The target was an excinuclease ABC C subunit domain protein from Mesorhizobium, possibly a single domain of it. Its binding site combined an exposed strand edge with a neighbouring helical surface rich in aromatic side chains.

Target sequence: MWYVYFLQLHNGDVYVGSTNDLRRRFESHQSGYVTSTRAYLPVALKTYIAVETETNARQFERYFKTGSGKAFASKRLWRTEPR

The starting minibinder, 73 residues long: MSEKTKKFVEELKKELAKLGVEVYMKKGEYGERLLVIEGSKILVIVGFTSEIFFVDIAEAVVEIYLKWKKENQ

Modelled complex:
């Protein structure tokens, strides 16, 4: 399985990434071994989407990095409370 | 499983049944998971924390499934 995952960064931003080993990749983020998120620790896993192929995971990752993909995710995938 | 979550899962199952797929909610390492299954094959998994707003997740799972289906035709 390939995972597209969403991390809550300490600065308020959400990081999108993909991996074939979610546990190892998340541990790498938490340990400060990932340059792109190291400055924004602590990080928390919010949501992930698992699919069978790397190609589909990369397509989802690319979508969620667009403006419309970010709007979808912030509205549907990690909203913490109803208003 | 909360009553809100049970109702949400039932509504999601109804929507996806129209497409010929089954949905199950199971515990995962990082919280809850929704598994979208066709026959014996897991098509998509959506994992989320217990803090996610449940009303919106039904629409998100349907949208993700449709996107996956389009890419795998």
């Amino acid at each position: 399985m390939w995972y597209v995952y969403f991390l809550q960064l300490h600065n308020g931003d959400v990081y999108v990434g993909s991996t074939n080993d979610l546990r190892r990749r998340f541990e790498s983020h938490q340990s400060g071994y990932v340059t792109s998120t190291r400055a924004y620790l602590p990080v928390a896993l919010k949501t992930y989407i698992a699919v069978e192929t790397e190609t589909n995971a990369r397509q989802f990752e690319r979508y969620f990095k667009t403006g419309s993909g970010k709007a979808f995710a912030s509205k549907r995938l990690w909203r913490t409370e109803p208003r | 499983m909360s009553e809100k979550t049970k109702k949400f899962v039932e509504e999601l199952k109804k929507e996806l049944a129209k497409l010929g797929v089954e949905v199950y909610m199971k515990k995962g390492e990082y919280g809850e998971r929704l598994l979208v299954i066709e026959g014996s094959k897991i098509l998509v998994i959506v994992g989320f924390t217990s803090e996610i707003f449940f009303v919106d997740i039904a629409e998100a799972v349907v949208e993700i499934y449709l996107k996956w289906k389009k890419e795998n035709q």

Nothing here was measured in an experiment; all structures and binding effects were computational predictions.

At the start, binder I45 and G47 in the third strand, and T49 just beyond it, made backbone hydrogen bonds with target A50, Y48 and K46. The binder's second helix lay across target F60, Y63 and F72, while a loop carrying E29 and Y30 reached toward target L22 and R23. Each trial edited the best binder so far, called the current lead.

Trial 1 made I52E in the second helix, and I'd call it a predicted winner for binding. The isoleucine had only grazed target K46, T47 and L77 through R79, and the glutamate found no lasting partner. The binder shifted, however, bringing its I57 onto target F6 and T47 and its Y30 onto target Y48, while giving up some packing elsewhere. The benefit may have come from this reseating, since no contact of the glutamate explained it. I52E was carried forward.

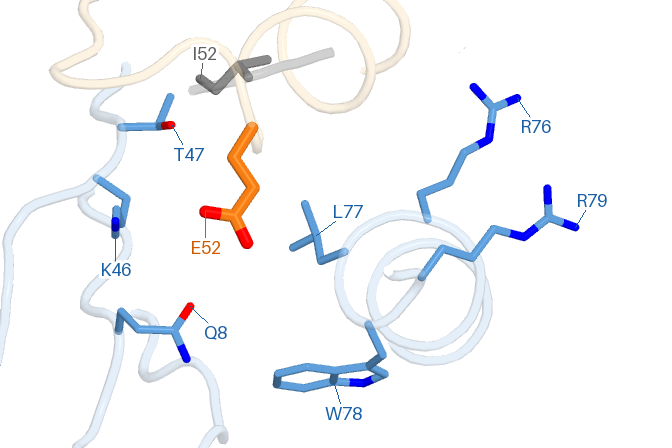
I52E near target K46, T47 and W78, with the old side chain gray, the new one orange and target residues blue. Only one of the repeated predictions is pictured each time, with dashes for its possible hydrogen bonds; a bond that most other predictions lack is treated as absent in the text.

In trial 2, the binder bearing Y30E was predicted to underperform the current lead by a wide margin. This loop tyrosine had rested against target L22, L45 and Y48; with glutamate there, the binder could not be placed reliably. A smaller, charged side chain was probably a poor substitute for a ring on that largely nonpolar patch.

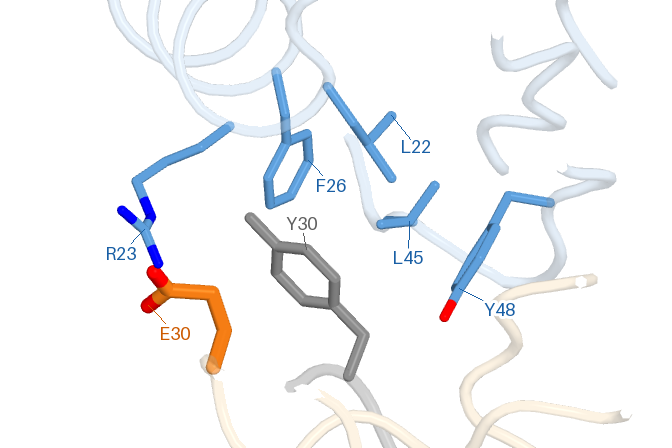
Y30E overlaid on the earlier pose, beside target L22, L45 and Y48.

Trial 3 tested G47D; predicted binding was greatly diminished. The glycine had paired its backbone with target Y48, and the variant had no convincing bound arrangement. Aspartate can make the same backbone bonds in principle, so the likely trouble was fitting a side chain where the strands met.

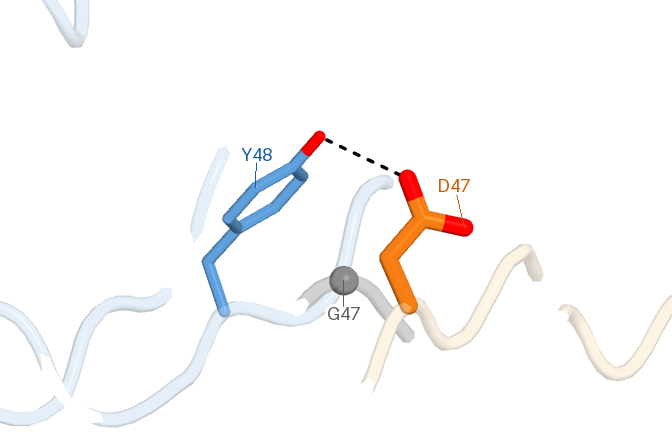
G47D beside target Y48.

Trial 4 introduced V55L/A60P in the second helix, and what came back was an improvement in predicted binding. Position 55 had no steady target contact before or after. Binder A60 had leaned on target F64 and F72, whereas proline merely brushed target Y63. Elsewhere, binder G47 gained a hydrogen bond to target T47, binder F48 packed against that same threonine, and binder Y30 regained target F26. Proline can bend a helix and may have adjusted the fit, but neither edit was tested alone. Both were kept.

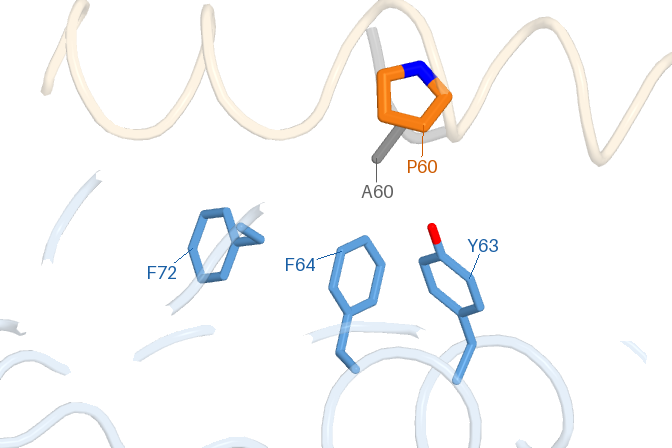
A60P among target Y63, F64 and F72.

Trial 5 combined G47V/I57A, which I'd call a heavy loser for predicted binding. Binder G47 had hydrogen-bonded to target T47 and Y48, while binder I57 had nestled against target F6, T47, I49 and F64. No dependable pose remained. Crowding the strand, hollowing out the helix contact, or both could have been responsible.

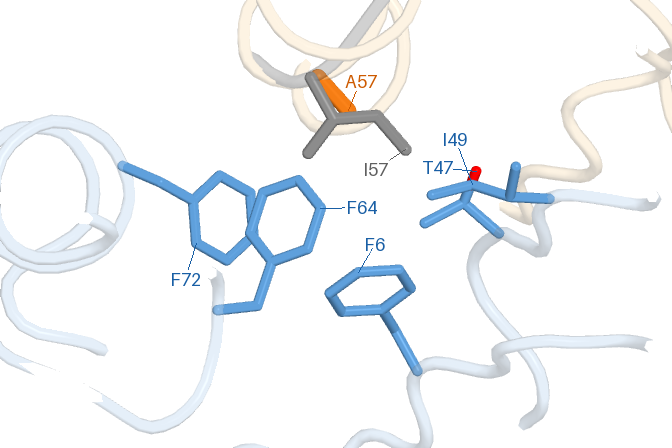
I57A superimposed on the earlier pose, with target F6, T47, I49 and F64.

The binder bearing E29K/F53V, in trial 6, fell far short of the current lead in predicted binding. Binder E29 had formed a salt bridge with target R23, and lysine put a like charge there instead. In the helix, valine kept the phenylalanine's contacts with target K46 and T47 but exchanged target Q8 and V14 for L77. The backbone bond from binder S50 to target K46 also disappeared. Repulsion and looser strand pairing were both plausible costs.

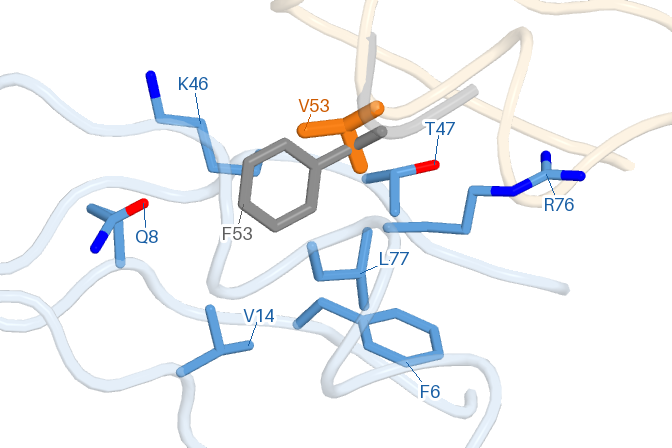
F53V with target Q8, V14, K46, T47 and L77.

Trial 7 made F48Y in the third strand; modelled binding dropped sharply. Phenylalanine had packed against target T47, but tyrosine only skimmed that stretch. Binder S50 lost its backbone bond and packing with target K46, and binder I57 lost target F64. The added hydroxyl apparently sufficed to disturb the surrounding fit.

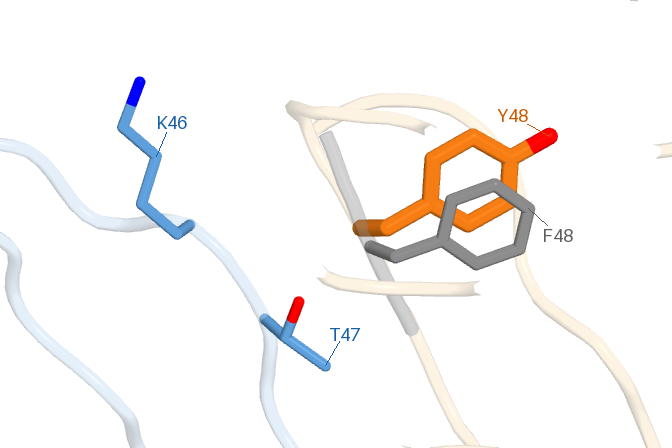
F48Y next to target K46 and T47.

Introducing F53I/D56R/I64V in trial 8 brought a steep decline in expected binding. Of the phenylalanine's partners, binder I53 retained only target K46. Binder D56 had touched target F72 and formed a salt bridge with target R76, whereas arginine scarcely reached F72 and made no bridge. Binder V64 still met target F60 and Y63. The contacts pointed toward positions 53 and 56, though the three helix edits could not be separated.

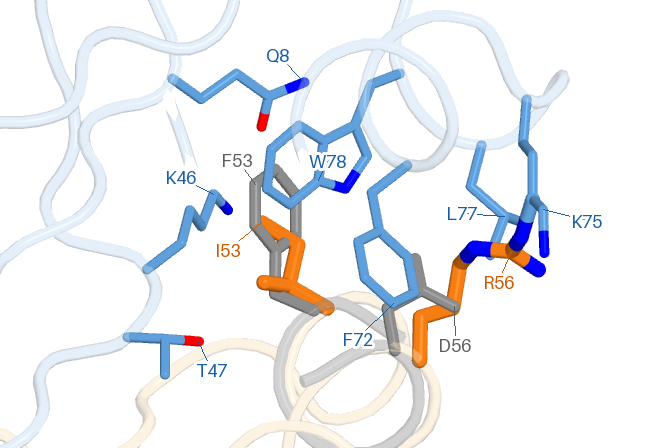
F53I and D56R near target Q8, K46, T47 and F72.

Trial 9 was E29A/G47I/F48R, and I'd call it a loser by a large predicted margin. The original residues had supplied the salt bridge to target R23, hydrogen bonds to the target strand and packing on target T47. The variant could not be positioned with confidence. It again put a side chain at binder position 47, but any of the edits might have contributed.

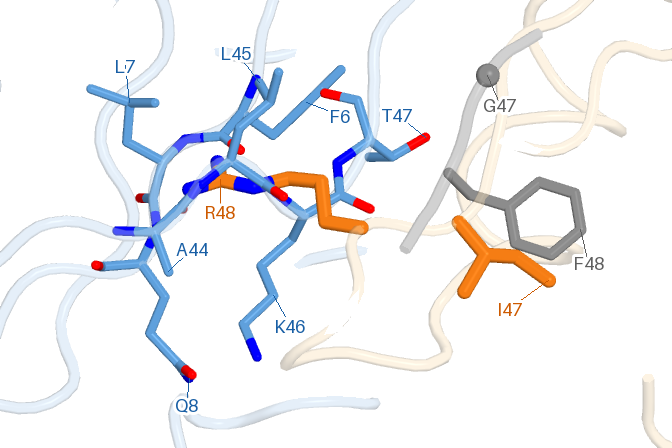
F48R and G47I laid onto the earlier pose, near target L45, K46 and T47.

In trial 10, the binder bearing F53D was predicted to perform far below the current lead. Aspartate made a salt bridge with target K46 but gave up the ring's contacts with target Q8, V14 and T47. Binder F48 and S50 also lost their hold on the target strand. The new charge pair seemingly could not repay the packing and backbone bonding lost around it.

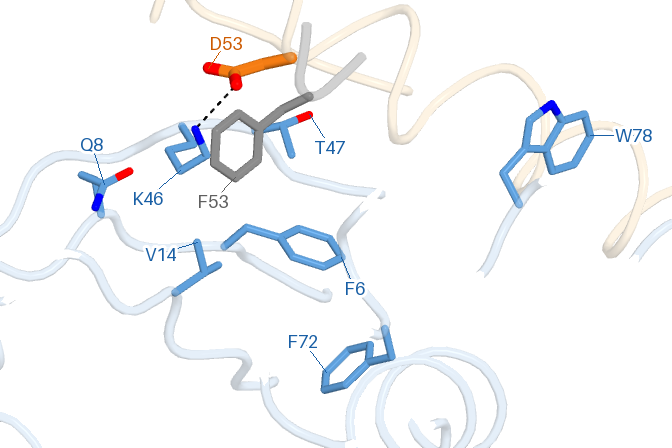
F53D with target Q8, V14, K46 and T47.

Trial 11 tested I57A alone; computed binding was much reduced. Alanine lost the isoleucine's packing on target F6, T47, I49 and F64 and only grazed target L77. The binder moved, gaining a salt bridge to target R79 but losing one to target E52, among other exchanges. This suggested that binder I57 was a hydrophobic anchor, and showed that its removal was costly even without the strand edit of trial 5.

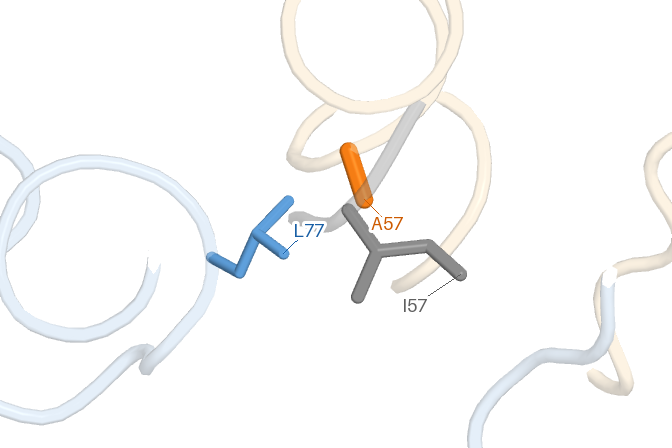
I57A near target L77, with the old binder laid onto the new pose.

Trial 12 introduced F48E/W68Y, and the result was a large fall in predicted binding. Binder F48 had covered target T47, and W68, late in the second helix, had lain against target N56, Q59 and F60. No trustworthy pose emerged, so the effect of charging the strand could not be distinguished from that of shrinking the ring.

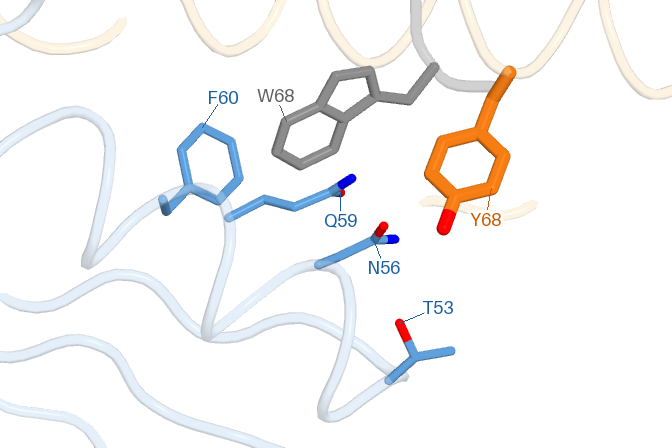
W68Y overlaid on the earlier pose, beside target N56, Q59 and F60.

Trial 13 made W68F, which I'd call a substantial loser for predicted binding. Phenylalanine kept target Q59 but no longer reached target N56 or F60, and binder T49 lost a hydrogen bond to the backbone of target K46. Aromatic character alone seemed insufficient: tryptophan's broader ring system probably spanned this surface better.

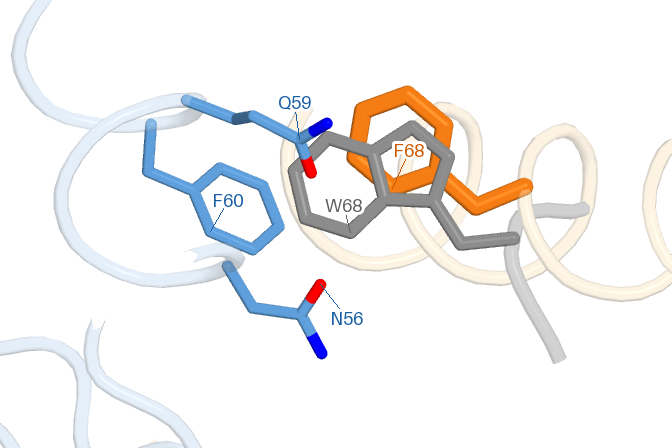
W68F against target N56, Q59 and F60.

The binder bearing R33P/S50D/F53A, in trial 14, outperformed the current lead in predicted binding. In the second strand, binder R33 had only brushed target Y48, and proline made no steady contact. In the loop, aspartate preserved the serine's backbone bond and packing with target K46 and added a salt bridge to it. Binder A53 kept target K46 and T47, trading target Q8 and V14 for W78. Meanwhile, binder Y30 left its nonpolar patch to pack and hydrogen-bond with target R23, and binder E32 gained a hydrogen bond to target Y48.

The comparison with trial 10 was instructive, because an aspartate now engaged the same lysine with the backbone pairing intact. That may have helped, although no edit was isolated, and the ring at position 53 proved dispensable in this combination. All three edits were carried forward.

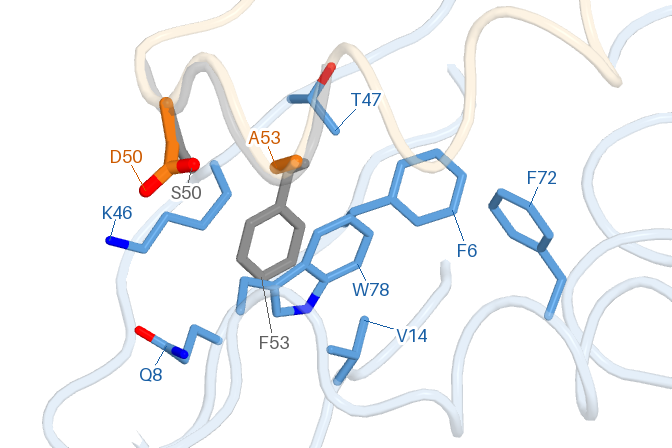
F53A and S50D near target K46, T47 and W78.

Trial 15 tested V61Y; expected binding was severely diminished. This helix valine had fitted against target I49, F60 and F64, and the tyrosine variant had no credible placement. The hydrophobic space probably could not accommodate a long ring with a polar tip.

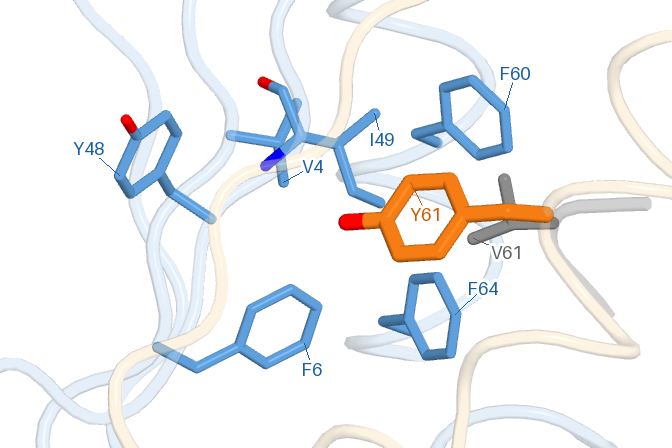
V61Y superimposed on the earlier pose, among target I49, F60 and F64.

Introducing I64F in trial 16 gave a large decline in modelled binding. Phenylalanine retained the isoleucine's partners, target F60 and Y63, and added target Q59. Yet binder W68 lost packing on target V51 and Q59, and binder D50 lost its backbone bond to target K46. The larger side chain may have won its local contact by displacing other parts of the interface.

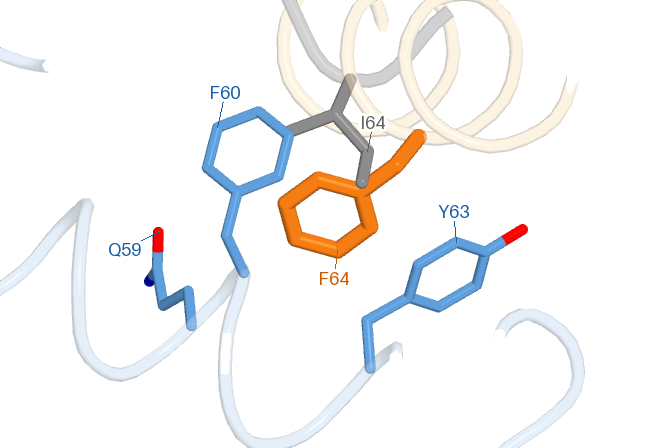
I64F beside target Q59, F60 and Y63.

Trial 17 combined L43F/A53M/D56E, and I'd call it a major loser for predicted binding. In the strand, binder L43 had rested on target E52. In the helix, binder A53 had met target K46, T47 and W78, and binder D56 had met target F72 and L77. The variant yielded no reliable complex. Every edit added bulk, so crowding was plausible, but position 53 had once held phenylalanine, and the cause remained unresolved.

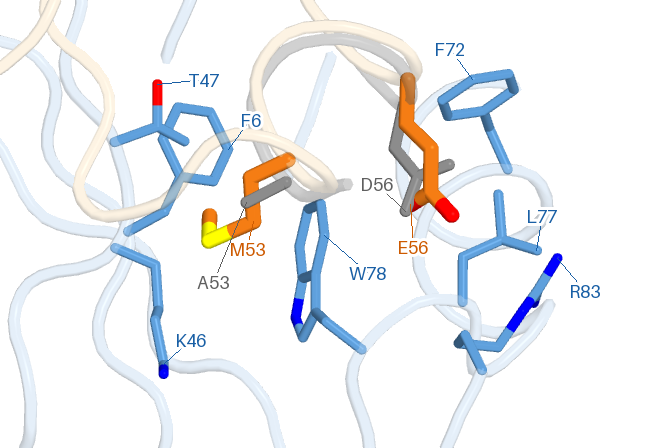
D56E and A53M laid onto the earlier pose, near target K46, F72, L77 and W78.

The best design overall came from trial 14. It carried R33P/S50D/I52E/F53A/V55L/A60P and was predicted to bind far better than the start, with a confidently modelled interface.

Final sequence: MSEKTKKFVEELKKELAKLGVEVYMKKGEYGEPLLVIEGSKILVIVGFTDEEAFLDIAEPVVEIYLKWKKENQ

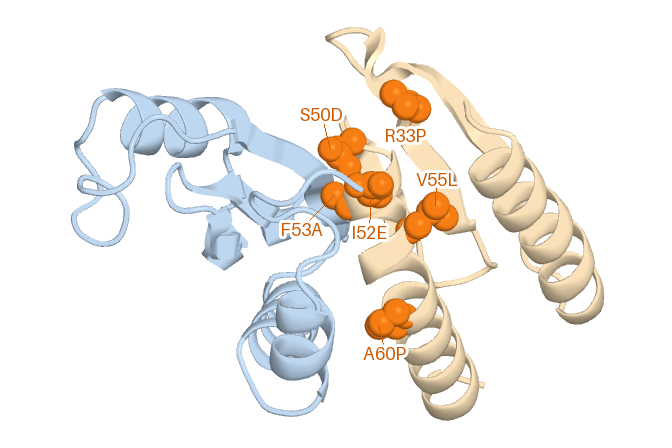
The whole final complex, with the target pale blue, the binder pale orange and side chains that differ from the start as orange spheres.

For this target, the predictions favored a binder strand and adjoining loop paired closely along target K46 to A50, with glycine at binder position 47 and phenylalanine at 48. They also favored a helix with carefully sized hydrophobic side chains: I57 against target F6, I49 and F64, compact V61 and aliphatic I64 around target F60, and broad W68 across target N56, Q59 and F60. Around this core, the best design placed acidic E29 and D50 opposite target R23 and K46 and kept tyrosine at 30. Its D50, A53 and P60 were supported only as parts of combined edits.

The predictions disfavored a side chain at binder position 47, a hydroxyl on the ring at 48, an acid at 30 or 53, smaller residues at 57 or 68, and aromatic bulk at 61 or 64. Above all, they disfavored gaining a local contact at the expense of backbone pairing with the target strand.